Client: The target is nucleoside 2-deoxyribosyltransferase from Bacillota, possibly a single domain of it: MKGYLASHFFNEGMFLWTENLAKIIRDETGLDLYVPQENGEINDKKNNDDIITDIKISQADTAKLKESNILIACLDGLTIDDGVAAEIMAHGVMREFEMEHGIDFPRLIIGIITDMRYLGTGENKLYRNLMVVGKVKEHGHLLVGYPKDPAYLKELVKIINDFIKENN

The starting binder is a nanobody, numbered sequentially rather than by an antibody scheme: QVQLVESGGGLVQPGGSLRLSCVASGFTISDFYMNWFRQAPGKEREFVAGVSPGGISTYYADSVKGRFTVSRDDAKNTVYLQMNSLKPEDTGVYYCKRMGRPGVKSLWGQGTQVTVSS

Here is the predicted structure of the unmutated complex.
């Protein structure tokens, strides 16, 4: 089965977190994982800005998304990243369209939120866009993590492994 | 224990009508996409019609659009296919399918024969 790891990686913290998550998924599941930040040909900002077009980036990532059974999506940030939101909506709608045409291609969306503010502190809670969260829940699972608590990672691995087993 | 059972098939003349039923047992259909497929002799199963959870959307193959109507009654755990203006090319075994969800495999019914005699 093929996977797609959707995360914004435009700061050091998210880049490193995404690298670690990709390692865990690859080490503990049989998932063939595409991670956009590892694509040196389209994500080398130092050398490619004049050569790579927005169309080429969209085409490359969309092709990988289309063939992916499992979308793992990070919902962290001040807002949900535009690219991550677009990937969630596209993957969810592809499953819906496939079902409406009798195509039974197994698809799953796993959303991950690790921002402590999501559950709130006192009277403050972090809002997440309802359309994006709703699409995740419609086609899969929303995992909520917390600092120094690896439970959500164990649950992630279990969900992926169970889905692979159910669809072989 | 978990199963889908189709009924209401039979022999009908061209231009006639039939109403198929698909009764689910061992689970509730409320959260599932429920689709109808058919299989003519010597051919592969093909999509016919379906209905989304809650009945929000219905969708049809081009060959049956305007003639067939799919519906669901979640209280009776049943999906229906109303087939009007039947043609010989509608002949085949009609199957109900519970489409898959994360953690729940798709499920086929046993089928019901529809024969449109020319």
């Amino acid at each position: 089965m093929k996977g797609y790891l959707a995360s914004h990686f435009f700061n050091e913290g998210m880049f490193l977190w995404t690298e670690n998550l990709a390692k865990i998924i690859r080490d503990e599941t049989g998932l063939d994982l595409y991670v956009p930040q590892e694509n040196g040909e389209i994500n080398d900002k130092k050398n490619n800005d004049d050569i790579i077009t927005d169309i080429k980036i969209s085409q490359a990532d969309t092709a990988k998304l289309k063939e992916s059974n499992i979308l793992i999506a990070c919902l962290d940030g001040l807002t949900i990243d535009d690219g991550v939101a677009a990937e969630i909506m596209a993957h969810g709608v592809m499953r819906e369209f496939e079902m409406e045409h009798g195509i039974d291609f197994p698809r799953l969306i796993i959303g991950i939120i690790t921002d402590m503010r999501y559950l709130g502190t006192g009277e403050n809670k972090l809002y997440r866009n309802l359309m994006v969260v709703g699409k995740v829940k419609e086609h899969g699972h929303l995992l909520v993590g917390y600092p120094k608590d690896p439970a959500y990672l164990k649950e992630l691995v279990k969900i992926i492994n169970d889905f692979i087993k159910e669809n072989n | 224990q978990v199963q889908l059972v189709e009924s209401g098939g039979g022999l009908v003349q061209p231009g006639g009508s039939l109403r198929l039923s698909c009764v689910a047992s061992g689970f509730t259909i409320s959260d599932f996409y429920m689709n109808w497929f058919r299989q003519a002799p010597g051919k592969e199963r093909e999509f016919v019609a379906g209905v989304s959870p809650g009945g929000i959307s219905t969708y049809y193959a081009d060959s049956v659009k305007g003639r067939f109507t799919v519906s669901r009654d979640d209280a009776k755990n049943t999906v229906y296919l109303q087939m009007n203006s039947l043609k010989p090319e509608d002949t085949g075994v009609y199957y109900c399918k519970r489409m898959g969800r994360p953690g729940v495999k798709s499920l086929w019914g046993q089928g019901t024969q529809v024969t449109v005699s020319s």

Where does it sit?

Consultant: On the target's helical stretch from R95 to H101 and the following loop, G102 to D104. Target L108, H139, G140, F163 and E166 lie nearby. All structures and binding changes here are computed, with nothing measured in the lab. Each trial edits the incumbent, the best binder so far.

Client: Is G100A, in CDR3, likely to make the binder stickier?

Consultant: No, likely far less sticky. Binder G100 hydrogen-bonds to target R95 through its backbone, and with alanine no reliable complex emerges. Alanine keeps those backbone atoms, so the contact alone doesn't explain the loss. The starting design stays.

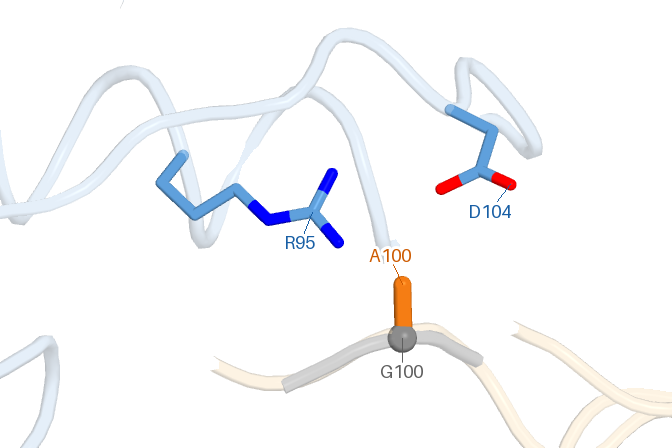
G100A beside target R95 and D104, with the old side chain in gray, the new one in orange and target residues in blue. The close-ups each come from a single predicted structure, whose polar contacts are dashed; the text goes by what most predictions agree on, which may be fewer bonds.

Client: Would S57K, in CDR2, strengthen the modelled grip?

Consultant: Yes, it is predicted to strengthen binding. Serine makes no lasting contact, whereas lysine lies against target E100 and forms a salt bridge with it. Its reach and positive charge plausibly outweigh binder F47 losing touch with that glutamate. S57K joins the incumbent.

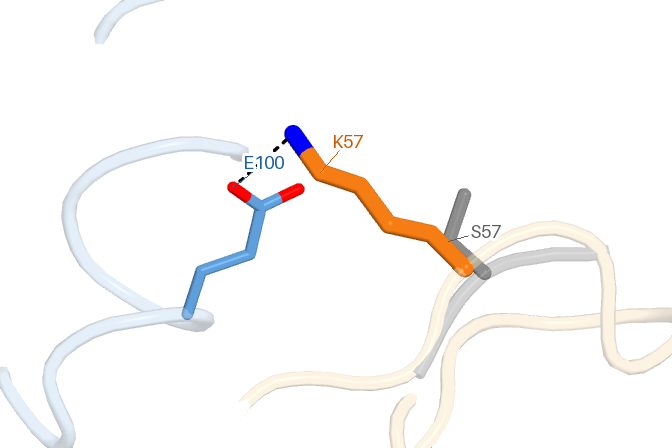
S57K with target E100.

Client: Does K97Q, in CDR3, hurt or help?

Consultant: It hurts badly in the prediction. Binder K97 forms a salt bridge with target D104, and the glutamine variant has no convincing placement. Glutamine can hydrogen-bond but is neutral, which suggests the charge pairing matters. K97 stays.

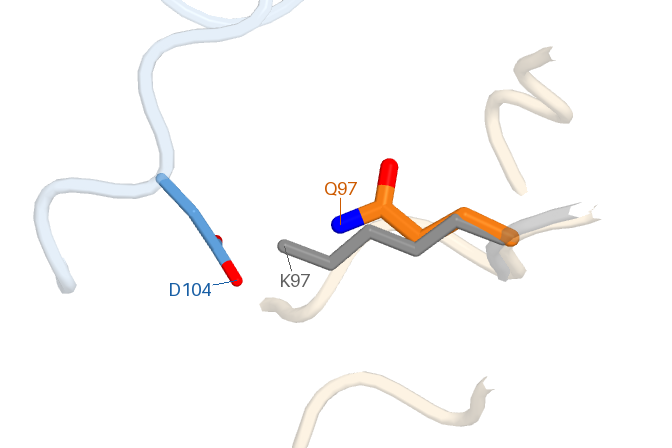
K97Q near target D104, with the variant laid onto the earlier design's pose.

Client: Does Y59S, in CDR2, reduce predicted affinity?

Consultant: No, it raises predicted affinity. Tyrosine rests against target E100, while serine touches both E100 and H101 and hydrogen-bonds to E100's backbone. Binder Y33 gains contact with target E96 and E100, and F47 regains E100, though K57's salt bridge and some CDR3 contacts go. The smaller side chain may let the helix settle closer. Y59S is carried forward.

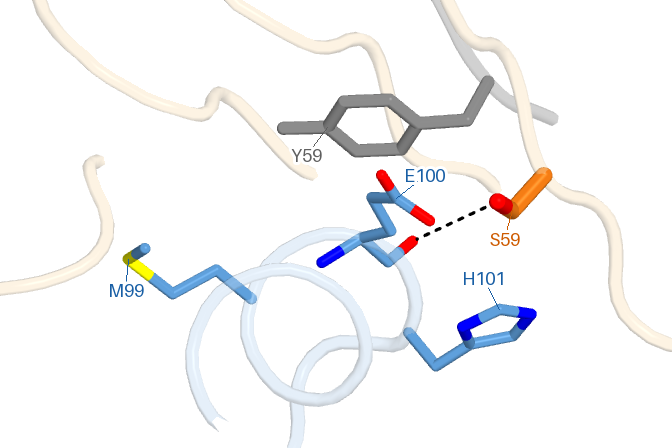
Y59S with target M99, E100 and H101.

Client: Is the N35L variant, edited in CDR1, expected to be a poorer binder than the incumbent?

Consultant: Yes, a much poorer one, as modelled. Asparagine hydrogen-bonds to the backbone of target M99, which leucine's side chain cannot do; it leans on target H101 instead. Binder F47 also loses target G102, and the return of K57's salt bridge doesn't compensate. The polar contact probably matters, and N35 stays.

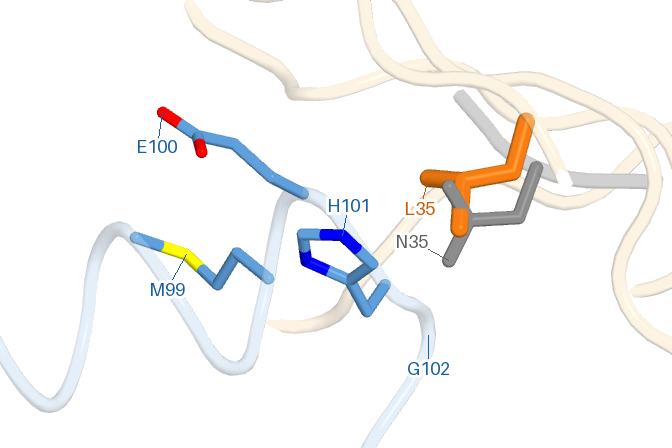
N35L with target M99, E100, H101 and G102.

Client: Is the P102L variant, edited in CDR3, predicted to bind more weakly or more strongly than the incumbent?

Consultant: Probably neither. Proline lies against target L108, and leucine shifts to H139 and G140. Binder S106 gains a hydrogen bond to target D104, while Y33 loses target E96. It looks like an even exchange, so the incumbent stands.

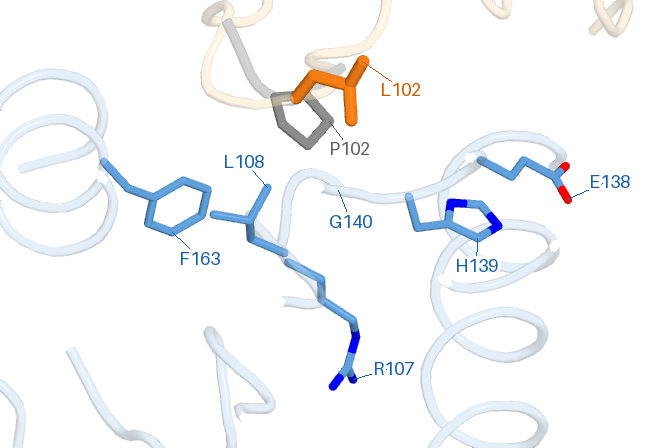
P102L among target R107, L108, E138, H139, G140 and F163.

Client: Are F32D in CDR1 and S59T in CDR2 together likely to make it stickier?

Consultant: Yes, likely stickier. Neither residue at binder position 32 holds a steady contact. Threonine keeps serine's hydrogen bond to the target E100 backbone and its packing with E100 and H101, while binder Y33 loses target E96. The contacts don't explain the gain, and neither edit can be credited alone. Both enter the incumbent.

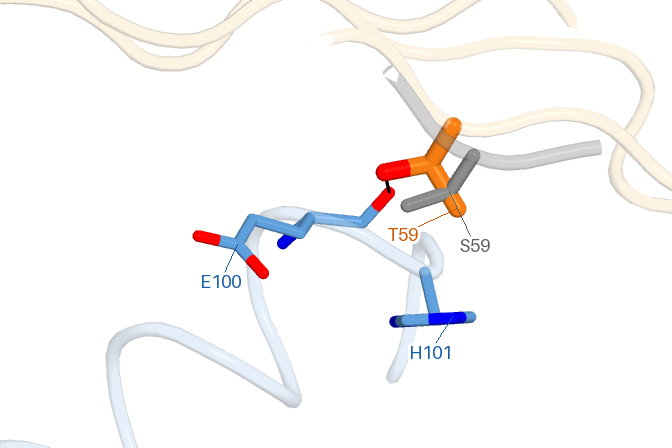
S59T with target E100 and H101.

Client: Would Y33A in CDR1, together with P102L, strengthen the computed grip?

Consultant: No, the predicted grip weakens greatly. Binder Y33 lies against target M99 and E100, and P102 against target L108, but the double variant has no dependable pose. P102L alone was neutral on the previous incumbent, so losing the broad aromatic ring is the likelier cause, though Y33A isn't tested alone. Neither is kept.

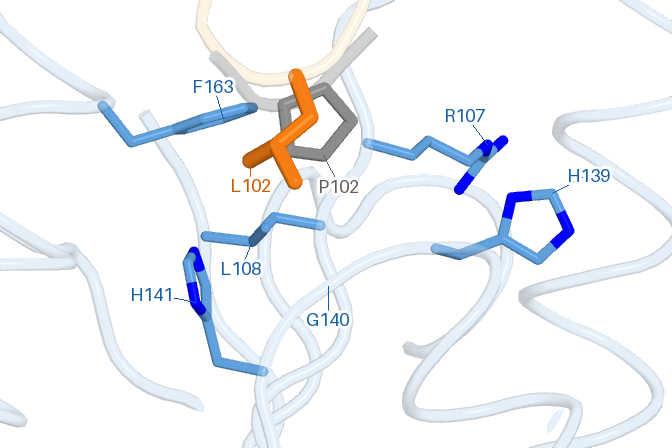
P102L among target R107, L108, H139, G140, H141 and F163.

Client: Does G100M hurt or help?

Consultant: Neither, by the prediction. Methionine preserves the backbone hydrogen bond to target R95 and adds packing with target D104 and P106, for no net gain. So alanine's result, on an earlier design, can't simply mean that only glycine fits. The incumbent keeps G100.

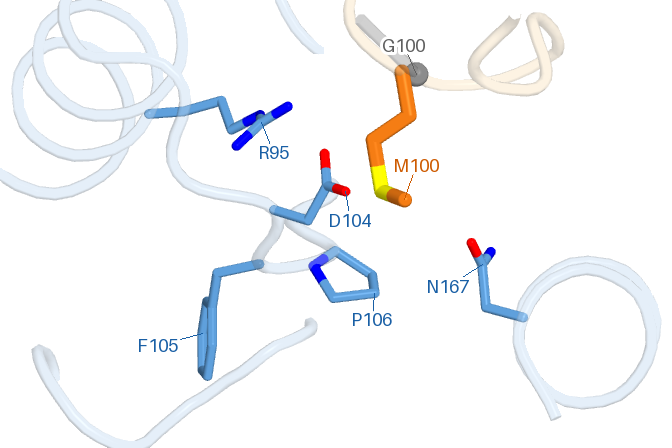
G100M with target R95, D104, F105, P106 and N167.

Client: Do M99A and P102G, both in CDR3, reduce the expected affinity?

Consultant: No, computed affinity stays about as it is. Binder M99 touches target M99 and G102, and alanine retains only the first. Glycine gives up proline's packing on target L108 and merely grazes that area. New contacts may compensate: binder Y33 with target E96, K97 with the target G102 backbone, and R101 with target M99. Neither edit is adopted.

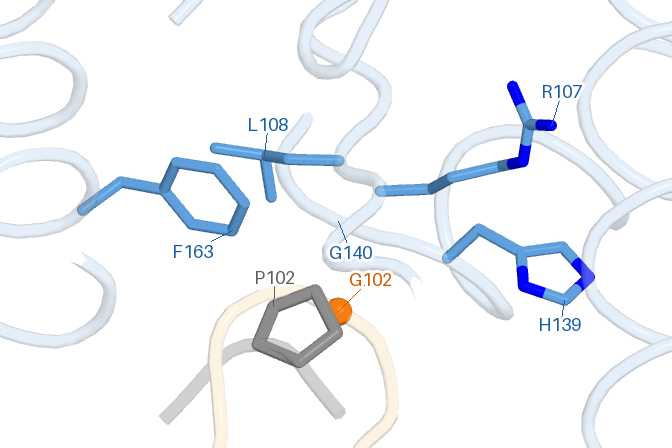
P102G near target R107, L108, H139, G140 and F163.

Client: Is the N35G variant modelled as a poorer binder than the incumbent?

Consultant: Yes, it is predicted to be poorer. Glycine loses the hydrogen bond to target M99's backbone and offers nothing in return, and binder F47 loses target E100. With a larger and a smaller replacement both setting it back, asparagine's amide looks like the useful feature. N35 remains.

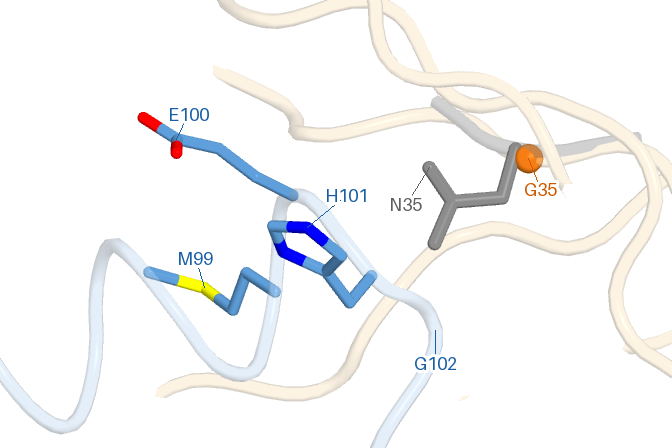
N35G with target M99, E100, H101 and G102.

Client: Would G103N, in CDR3, make predicted binding weaker or stronger?

Consultant: Probably neither; roughly equal. Glycine only brushes target E166 in the incumbent, and asparagine only brushes H141, while binder P102 picks up target H139. This position seems too peripheral for the swap to matter, and the incumbent is unchanged.

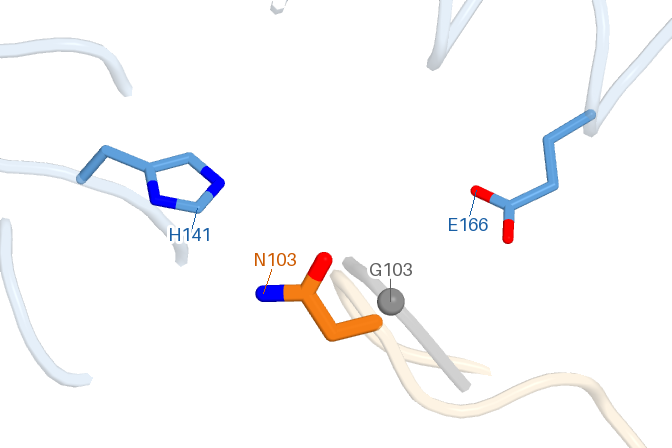
G103N with target H141 and E166.

Client: Are T59Y and G100T together likely to make it stickier?

Consultant: No, likely far less sticky. They replace the threonine bonded to target E100's backbone and the glycine bonded to target R95, and no trustworthy complex results. Restoring tyrosine may undo the earlier gain, and branched threonine may distort CDR3, but the effects can't be separated. Both are dropped.

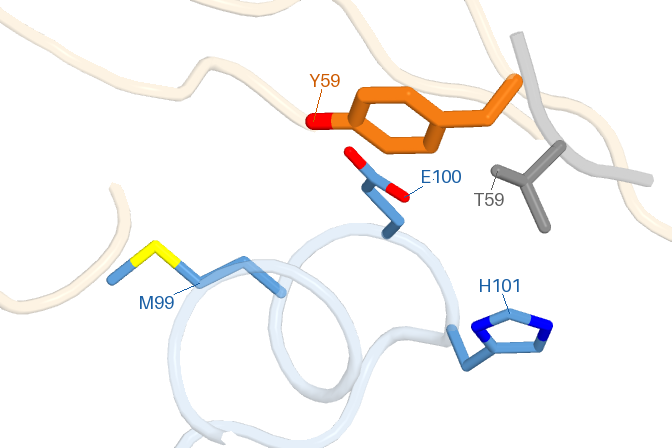
T59Y with target M99, E100 and H101.

Client: Would G50S, in CDR2, be expected to strengthen the grip?

Consultant: No, it weakens the modelled grip. Glycine scarcely meets target E100. Serine presses against it, and binder T59 loses its hydrogen bond to that residue's backbone. CDR3 gains contacts with target D104, F163 and E166, apparently too little to compensate. Even a small side chain may crowd this spot, so G50 stays.

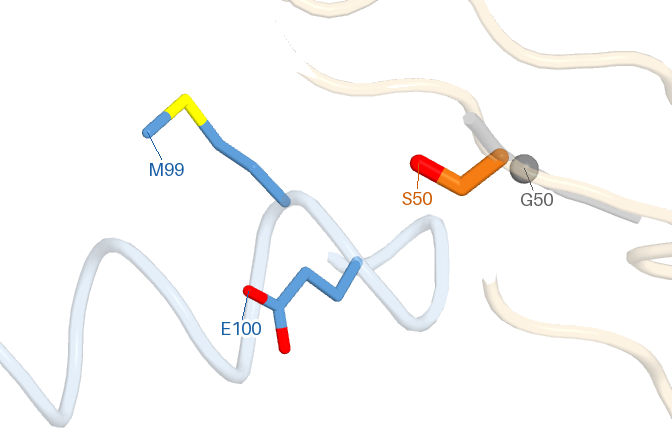
G50S with target M99 and E100.

Client: Does M99D in the binder hurt or help?

Consultant: It is expected to hurt greatly. Aspartate still touches target M99 but loses G102 and brings a negative charge close to target D104. Binder F47 also loses target G102, and T59 lets go of target E100, despite new contacts from K97 and P102. Alanine was tolerated here alongside P102G, so repulsion is a likelier cause than lost bulk. The edit is not kept.

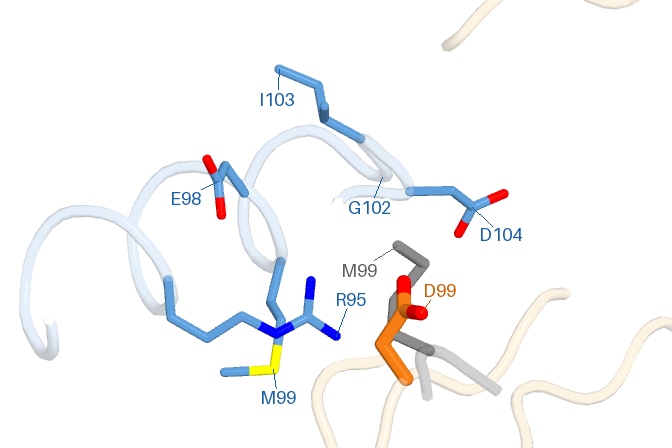
M99D with target R95, E98, M99, G102, I103 and D104.

Client: Which design comes out best overall?

Consultant: The one carrying F32D, S57K and Y59T. It has a confidently modelled interface and is predicted to bind far better than the start. Its sequence is: QVQLVESGGGLVQPGGSLRLSCVASGFTISDDYMNWFRQAPGKEREFVAGVSPGGIKTTYADSVKGRFTVSRDDAKNTVYLQMNSLKPEDTGVYYCKRMGRPGVKSLWGQGTQVTVSS

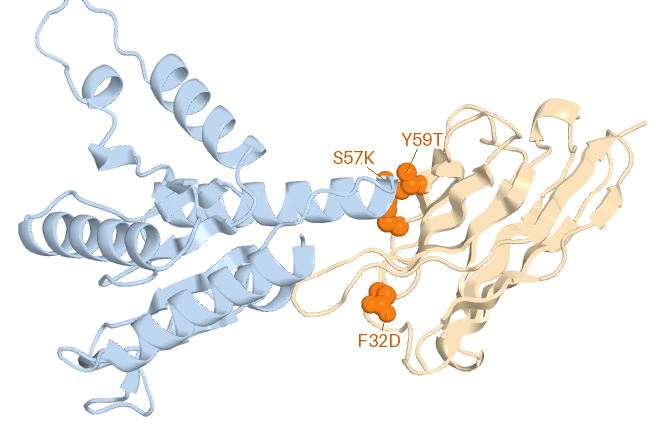
The final complex, with the target pale blue, the binder pale orange and side chains that differ from the start as orange spheres.

Client: So what does this target want from a binder?

Consultant: The predictions favor a close fit around target M99 to D104. On the binder, that means positive K97 facing D104, and hydrogen bonds to the target's backbone from N35 and from a small hydroxyl residue at 59. They favor lysine at 57 against target E100, although its salt bridge doesn't persist, and glycine at 50 to leave room. Aromatic Y33 probably matters too; framework F37 and F47 supply packing but are untested. D32 comes with a gain, but its own role is unknown.

Binder positions 102 and 103 look tolerant, while 100 is erratic and safest as glycine. The predictions argue against a negative charge at binder 99, neutralizing K97, removing N35's amide, or adding bulk at 50 or a ring at 59. Extra contacts at the rim don't appear to repay a lost hydrogen bond at the center.